Engineer: The target is a VOC domain-containing protein: MKIPVKRLDHVQICIPFGAEDEARAFYTDLLGFMEIEKPDSLKANGGLWYQVGDIELHIGVEDRDGYNSKSHPAFEVENIDEVRRYLEENGVPTKDEKPIPGVKRFSFRDPFHNRIEFLSKS

The starting antibody Fv, with heavy (HC) and light (LC) chains each numbered sequentially, is: VH: QITLKESGPTLVKPTQTLTLTCTVSGFSLTSHPVNWIRQPPGKALEWLGVILLKGTKFYNAAFMSRLTITKDNSKNQVVLTMNNMDPVDTATYYCARLDSEGGHPKIDYWGQGTLVTVSS VL: DIQMTQSPSSLSASVGDRVTITCKASQDVDQWLAWYQQKPGKAPKLLIYDATNRFTGVPDRFSGSGYGTDFTFTISSLQPEDIATYFCQQGYLLPKTFGQGTKLEIK

In silico complex, binder last:
């Protein structure tokens, strides 16, 4: 059987317990992502939900220390050169990724060391 | 021409709140973030936090429960508030500018620093 | 937090000597490594940013190299005014972290 996937519905990345306000400073205030309300049944779990384009980004909480992984979501953005400059002007270092023909891209880390990639296709 | 200068009390008692003001000249707080960094006597520098162009803040998690950084762009002032001071918080406190010209973020200019002693 | 480990902790050299100081990060910090000079009672001064770029007004005898986790700072010909403590700083991940420093003396 081939699993008949329709689309990606959401992706989750995680932060330490109790770090929701710092995550809002980054994802809501700096990145401008739109926070959405969690279902009442899940509010006790902590964390945050965002609408990002046509998918949701879920910020889960977990007990973690010293996070260092290459795992990451990637988001297609408009005006990627301006976006990169905006992040750097606000003190977020960015890293060039290996080239892909027809694609501009770079990565950065959030305050919890989660890797995020932004890209633009020509 | 670019200057930063820290001002505030040099002696604070344990449990009191420290408030330091960084006054900047030669650049705008709407164009450059400002960091707070301290150096305990004889020890390595410790980054405390940063305030970004539109007022978003990031704090070192080790100090986050006790820190507030604010600014007033029209007065060219950045204010550090640190609650519940302890003798281990005795250090020279610096404010320092982040410059990102050409995509090269760097802490380029530092204030002269102010020594804050925490003792009874 | 990213630990920054410098070697050596102190160094004694003669005027005109080539001096080399190393800095090792506990994780990859890409190019986001700076070197500072700090004289007693003074604020740090930026010498090198992005691992290899000299800041404005810094003499040519100061240089930096490295990428990722292993970085080197070099003074090509030591001058009397170079007596100071030198330290590295990573700016890739928060919190920004600093090496413990290398105290440079002239013998």
């Amino acid at each position: 059987m081939k699993i008949p996937v329709k689309r990606l519905d959401h992706v989750q990345i995680c932060i330490p317990f109790g770090a929701e306000d710092e995550a809002r400073a980054f994802y809501t205030d700096l990145l401008g992502f739109m926070e959405i309300e969690k279902p009442d049944s899940l509010k006790a779990n902590g964390g945050l939900w965002y609408q990002v384009g046509d998918i949701e980004l879920h910020i889960g909480v977990e007990d973690r220390d010293g996070y260092n992984s290459k795992s990451h979501p990637a988001f297609e953005v408009e005006n990627i050169d301006e976006v990169r400059r905006y992040l750097e002007e606000n003190g977020v270092p960015t890293k060039d990724e290996k080239p892909i023909p027809g694609v501009k891209r770079f990565s950065f880390r959030d305050p919890f060391h989660n890797r995020i990639e932004f890209l633009s296709k020509s | 021409q670019i200057t930063l200068k820290e001002s505030g009390p040099t002696l604070v008692k344990p449990t009191q709140t420290l408030t330091l003001t960084c006054t900047v000249s030669g650049f705008s707080l709407t164009s450059h973030p400002v960091n707070w960094i301290r150096q305990p006597p004889g020890k390595a520098l410790e980054w405390l936090g940063v305030i970004l162009l539109k007022g978003t803040k990031f704090y070192n998690a080790a100090f986050m429960s006790r820190l507030t950084i604010t600014k007033d762009n029209s007065k060219n002032q950045v204010v550090l508030t640190m609650n519940n001071m302890d003798p281990v918080d005795t250090a020279t406190y610096y404010c320092a500018r982040l410059d990102s010209e050409g995509g090269h973020p760097k802490i380029d200019y530092w204030g002269q620093g102010t020594l804050v002693t925490v003792s009874s | 937090d990213i630990q920054m480990t410098q070697s050596p902790s102190s160094l004694s050299a003669s005027v005109g000597d080539r001096v080399t100081i190393t800095c090792k990060a506990s994780q990859d910090v890409d190019q986001w490594l700076a070197w500072y000079q700090q004289k007693p009672g003074k604020a740090p001064k930026l010498l090198i940013y992005d691992a290899t770029n000299r800041f404005t007004g810094v003499p040519d005898r100061f240089s930096g190299s490295g990428y990722g986790t292993d970085f080197t700072f070099t003074i090509s010909s030591l001058q009397p005014e170079d007596i100071a403590t030198y330290f590295c700083q990573q700016g890739y991940l928060l919190p920004k972290t600093f090496g413990q420093g290398t105290k440079l003396e002239i013998k």

Analyst: All structures and binding outcomes here are computational estimates, and none has been measured.

Engineer: What does HC p.Leu52Phe, in CDR-H2, do in the first trial?

Analyst: Predicted affinity is far lower. The leucine rests against target Leu30 and Asn90, whereas the variant has no reliable pose. The ring may be too bulky there.

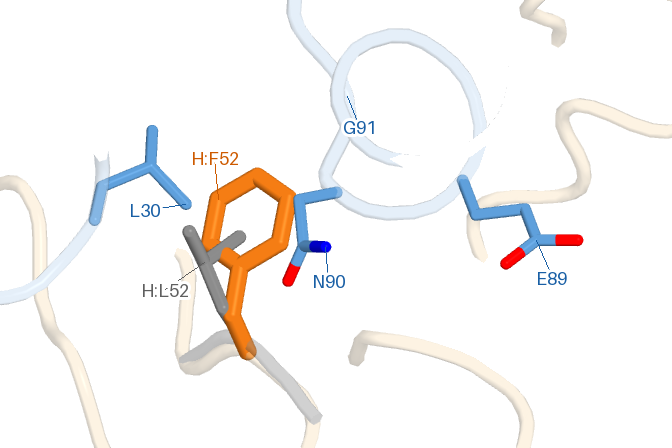
HC p.Leu52Phe is overlaid on the earlier pose, with the old side chain gray, the new orange, and target Leu30 and Asn90 blue. The close-ups each come from a single predicted structure, whose polar contacts are dashed; some don't hold up in repeat predictions, and the text doesn't count them.

Engineer: And HC p.Leu52Gly and p.Phe58Ser with LC p.Asp28Thr and p.Tyr92Ser?

Analyst: A large predicted loss, with no dependable placement. Originally, HC Phe58 contacts target Ala25, Phe26, Leu30 and Pro111, LC Asp28 forms a salt bridge with target Lys95, and LC Tyr92 meets target Pro93 and Arg109. Smaller side chains probably sacrifice packing, though no mutation is isolated.

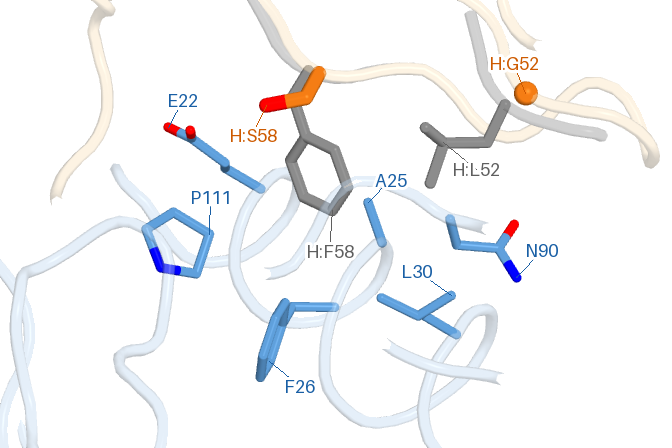
HC p.Phe58Ser and p.Leu52Gly are overlaid on the earlier pose near target Phe26, Leu30 and Asn90.

Engineer: What about HC p.Ser100Gln in CDR-H3?

Analyst: Predicted binding is much weaker. Serine hydrogen-bonds to the backbone of target Glu88. Glutamine may be too long to do so, but its pose is uncertain.

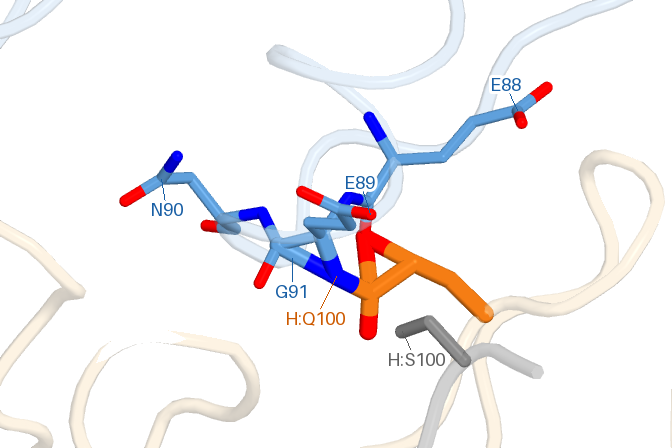
HC p.Ser100Gln appears beside target Glu88 and Glu89.

Engineer: How do HC p.Ser100Ile and p.Gly103Pro fare with LC p.Trp32Arg and p.Tyr92Asp?

Analyst: That variant is far less likely to bind, by the model, and has no convincing pose. Both LC aromatics that lay against target Pro93 become charged, and isoleucine lacks serine's hydrogen-bonding hydroxyl. Any of the mutations could contribute.

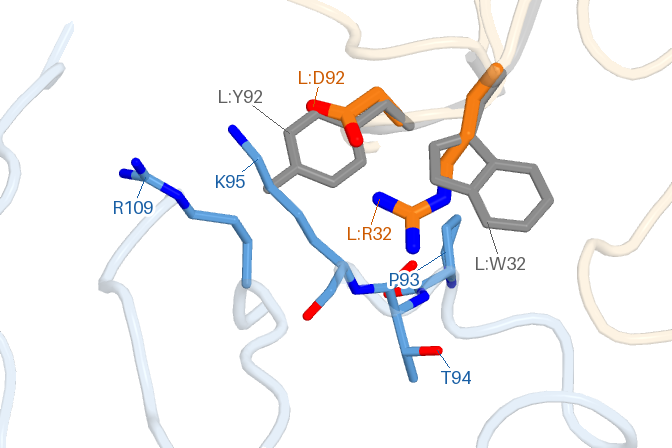
LC p.Tyr92Asp and p.Trp32Arg are superimposed on the earlier pose near target Pro93 and Arg109.

Engineer: And HC p.Thr56Asn in CDR-H2?

Analyst: The predicted loss is large. Threonine touches Ala25 on a target helix, and the variant cannot be placed reliably. This spot may prefer threonine's methyl group to a polar amide.

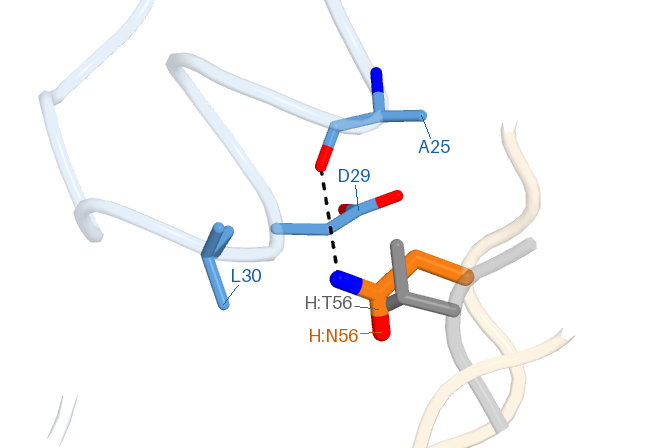
HC p.Thr56Asn is shown with target Ala25, Asp29 and Leu30.

Engineer: What comes of HC p.Phe58Tyr, p.Ser100Gly and p.Gly103Pro with LC p.Tyr92Arg?

Analyst: Much lower predicted affinity, without a trustworthy pose. A hydroxyl may suit the nonpolar patch around target Phe26 poorly, or the arginine may repel target Arg109, but the effects cannot be separated.

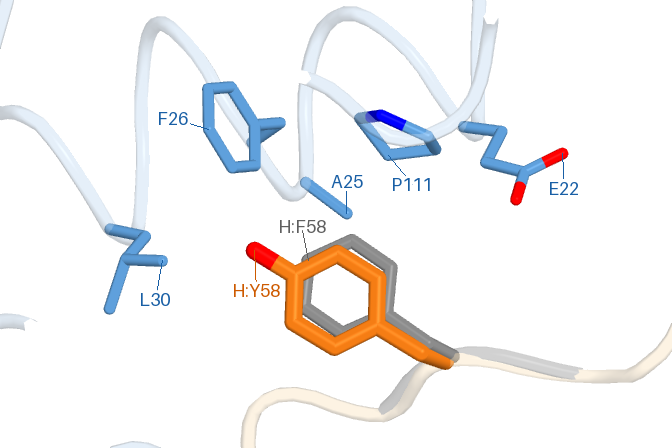
HC p.Phe58Tyr is overlaid on the earlier pose beside target Phe26 and Pro111.

Engineer: And HC p.Leu52Phe, p.Leu53Thr, p.Phe58Asp and p.Leu98Arg together?

Analyst: Predicted binding is far weaker, and the pose is unresolved. HC p.Leu52Phe is already unfavorable alone, while charges replacing HC Phe58 and HC Leu98, which grazes target Gly91, may add to the cost.

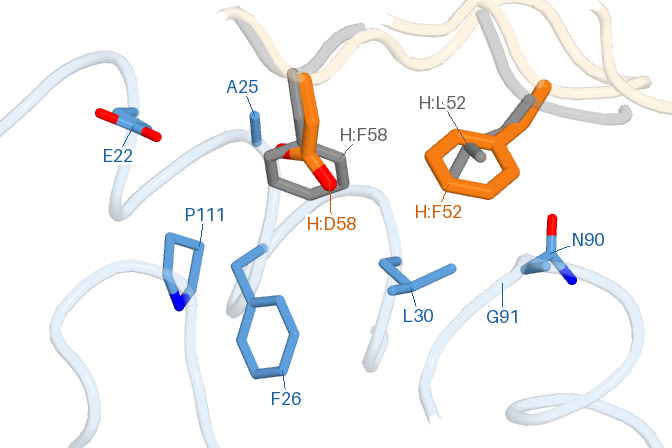
HC p.Phe58Asp and p.Leu52Phe are superimposed on the earlier pose near target Phe26, Leu30 and Asn90.

Engineer: What does HC p.Ser100Asn do?

Analyst: Predicted affinity is essentially unchanged. Asparagine, shorter than glutamine, keeps the hydrogen bond to the backbone of target Glu88 and leans on Glu88 and Glu89. Nearby HC contacts form, but LC Tyr92 leaves target Pro93, perhaps offsetting them. The start remains the working design.

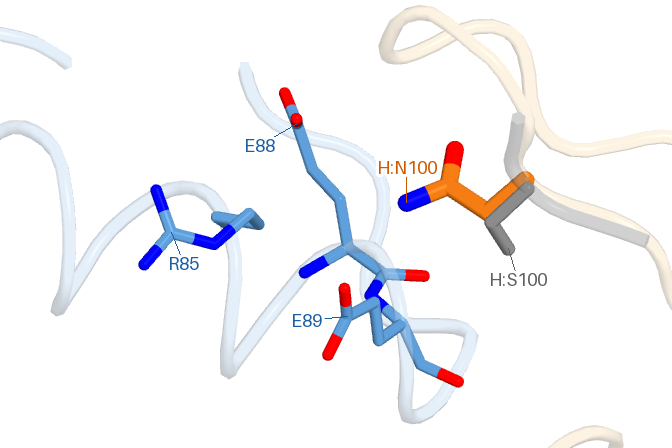
HC p.Ser100Asn appears with target Arg85, Glu88 and Glu89.

Engineer: How about HC p.Leu53Tyr in CDR-H2?

Analyst: By the model, it is much less likely to bind. Leucine only brushes target Glu89 and Asn90. Tyrosine might crowd them, though there is no credible pose to confirm that.

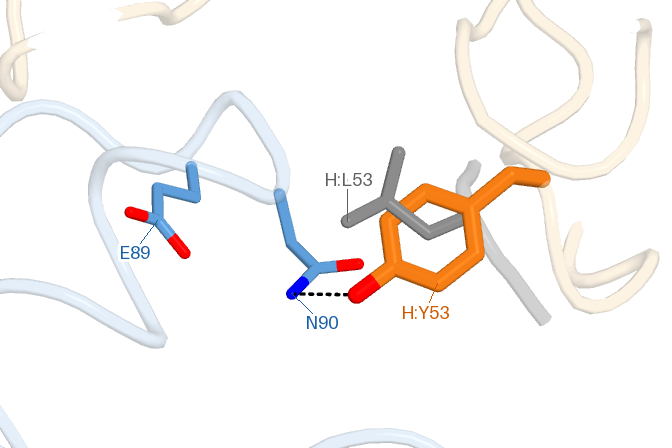
HC p.Leu53Tyr is drawn beside target Glu89 and Asn90.

Engineer: And LC p.Trp32Phe in CDR-L1?

Analyst: A large predicted gain, and this becomes the working design. Tryptophan sits on target Pro93 and hydrogen-bonds to the Thr94 backbone. Phenylalanine gives up that bond but lies against both residues. HC Leu53, Leu98 and Pro105 also settle onto target Asn90, Gly91 and Glu88, respectively, so the smaller ring may let the antibody seat more closely.

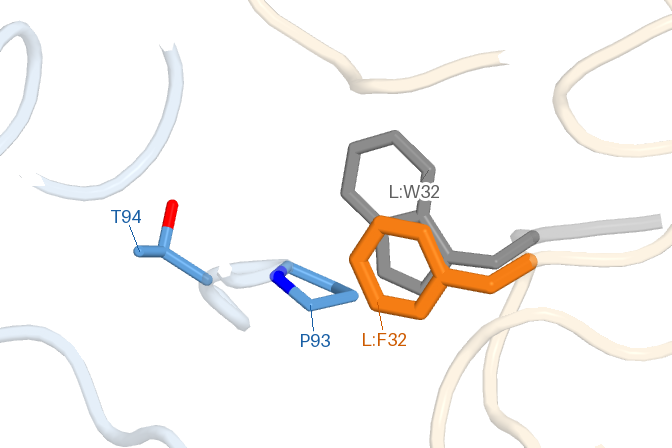
LC p.Trp32Phe is shown with target Pro93 and Thr94.

Engineer: What follows from adding HC p.Phe58Met, p.Leu98Asn and p.His104Asn with LC p.Gly91Tyr?

Analyst: Predicted affinity is far lower, so none is kept. HC Met58 retains target Phe26 but loses Ala25 and Pro111, HC Asn98 only skims target Gly91, and the LC Asp28 salt bridge disappears. Lost packing plausibly outweighs new contacts elsewhere, though no single mutation can be blamed.

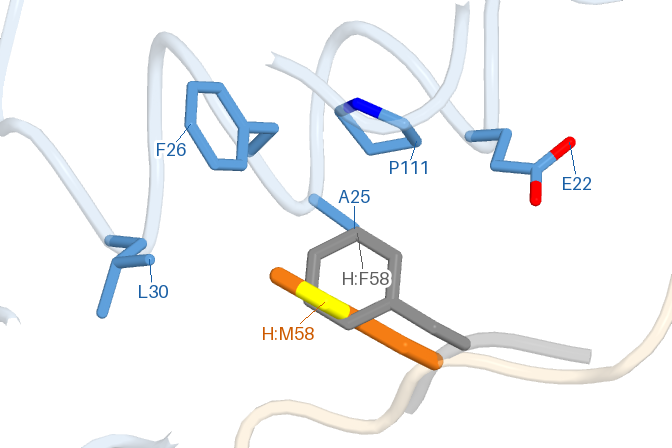
HC p.Phe58Met appears among target Ala25, Phe26 and Pro111.

Engineer: And LC p.Asp30Tyr in CDR-L1?

Analyst: Predicted binding holds about level, and the working design stays. Tyrosine still lies along target Lys95, but the salt bridges from LC Asp30 and Asp28 both go, suggesting that charge pairing here is dispensable.

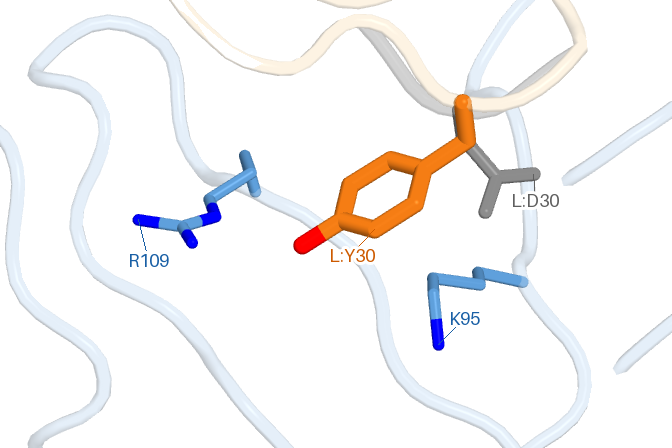
LC p.Asp30Tyr is drawn with target Lys95 and Arg109.

Engineer: What about HC p.Pro105Ile in CDR-H3?

Analyst: Predicted affinity is higher, and the mutation joins the working design. Proline contacts target Glu88 and Gly91, while isoleucine also reaches Val92 and Pro93. The HC Leu53 backbone gains a hydrogen bond to target Asn90. Fuller coverage of the nonpolar loop may outweigh some lost LC contacts, including the Asp28 salt bridge.

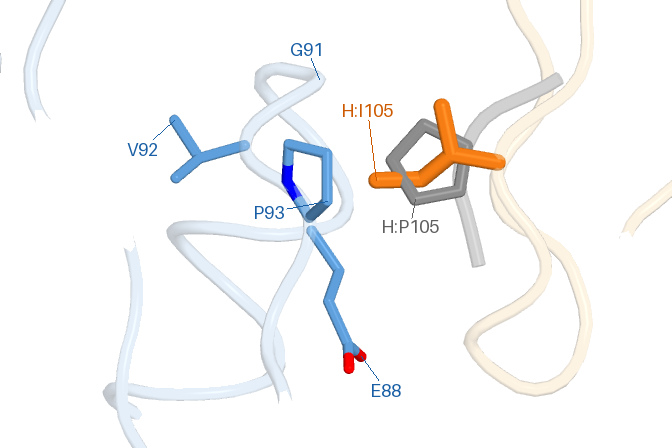
HC p.Pro105Ile is shown with target Glu88, Gly91, Val92 and Pro93.

Engineer: How do HC p.Thr56Ile and p.Lys57Ala fare with LC p.Asp30Tyr and p.Tyr92Trp?

Analyst: Predicted binding is stronger, and all four are carried forward. HC Ile56 extends from target Ala25 to Asp29 and Leu30, while HC Ala57 loses lysine's faint contact with Ala25. LC Tyr30 stays against target Lys95 without the salt bridge. LC Trp92, in CDR-L3, gives up a hydrogen bond to target Arg109 but covers Lys95 as well as Pro93 and Arg109. Broader packing probably helps, but the credit belongs to the set.

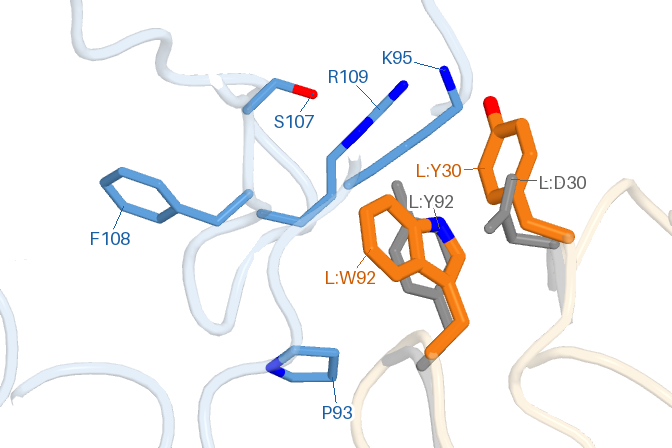
LC p.Tyr92Trp and p.Asp30Tyr appear beside target Pro93, Lys95 and Arg109.

Engineer: Which design ranks highest overall?

Analyst: That one, with predicted affinity far higher than the start's. It carries HC p.Thr56Ile, p.Lys57Ala and p.Pro105Ile, plus LC p.Asp30Tyr, p.Trp32Phe and p.Tyr92Trp: VH: QITLKESGPTLVKPTQTLTLTCTVSGFSLTSHPVNWIRQPPGKALEWLGVILLKGIAFYNAAFMSRLTITKDNSKNQVVLTMNNMDPVDTATYYCARLDSEGGHIKIDYWGQGTLVTVSS VL: DIQMTQSPSSLSASVGDRVTITCKASQDVYQFLAWYQQKPGKAPKLLIYDATNRFTGVPDRFSGSGYGTDFTFTISSLQPEDIATYFCQQGWLLPKTFGQGTKLEIK

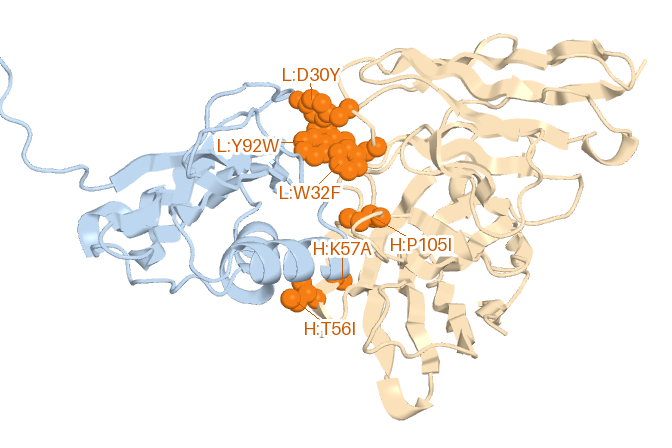
The final complex shows the target pale blue, the binder pale orange, and side chains differing from the start as orange spheres.

Engineer: What does this target want from a binder?

Analyst: The predictions favor closely fitted nonpolar packing. The target loop from Gly91 to Lys95 suits aliphatic HC Leu98 and Ile105 and aromatic LC Phe32 and Trp92. The target helices suit HC Leu52, Leu53, Ile56 and Phe58. LC Leu93 and the LC Leu94 backbone engage target His113, though neither is varied. LC position 30 accepts aspartate or tyrosine, and HC position 100 serine or asparagine.

The model disfavors the aromatics tried at HC 52 and 53, asparagine at HC 56, glutamine at HC 100 and tryptophan at LC 32. Replacing interface aromatics with small or charged residues also looks unfavorable, although that evidence comes only from combined mutations.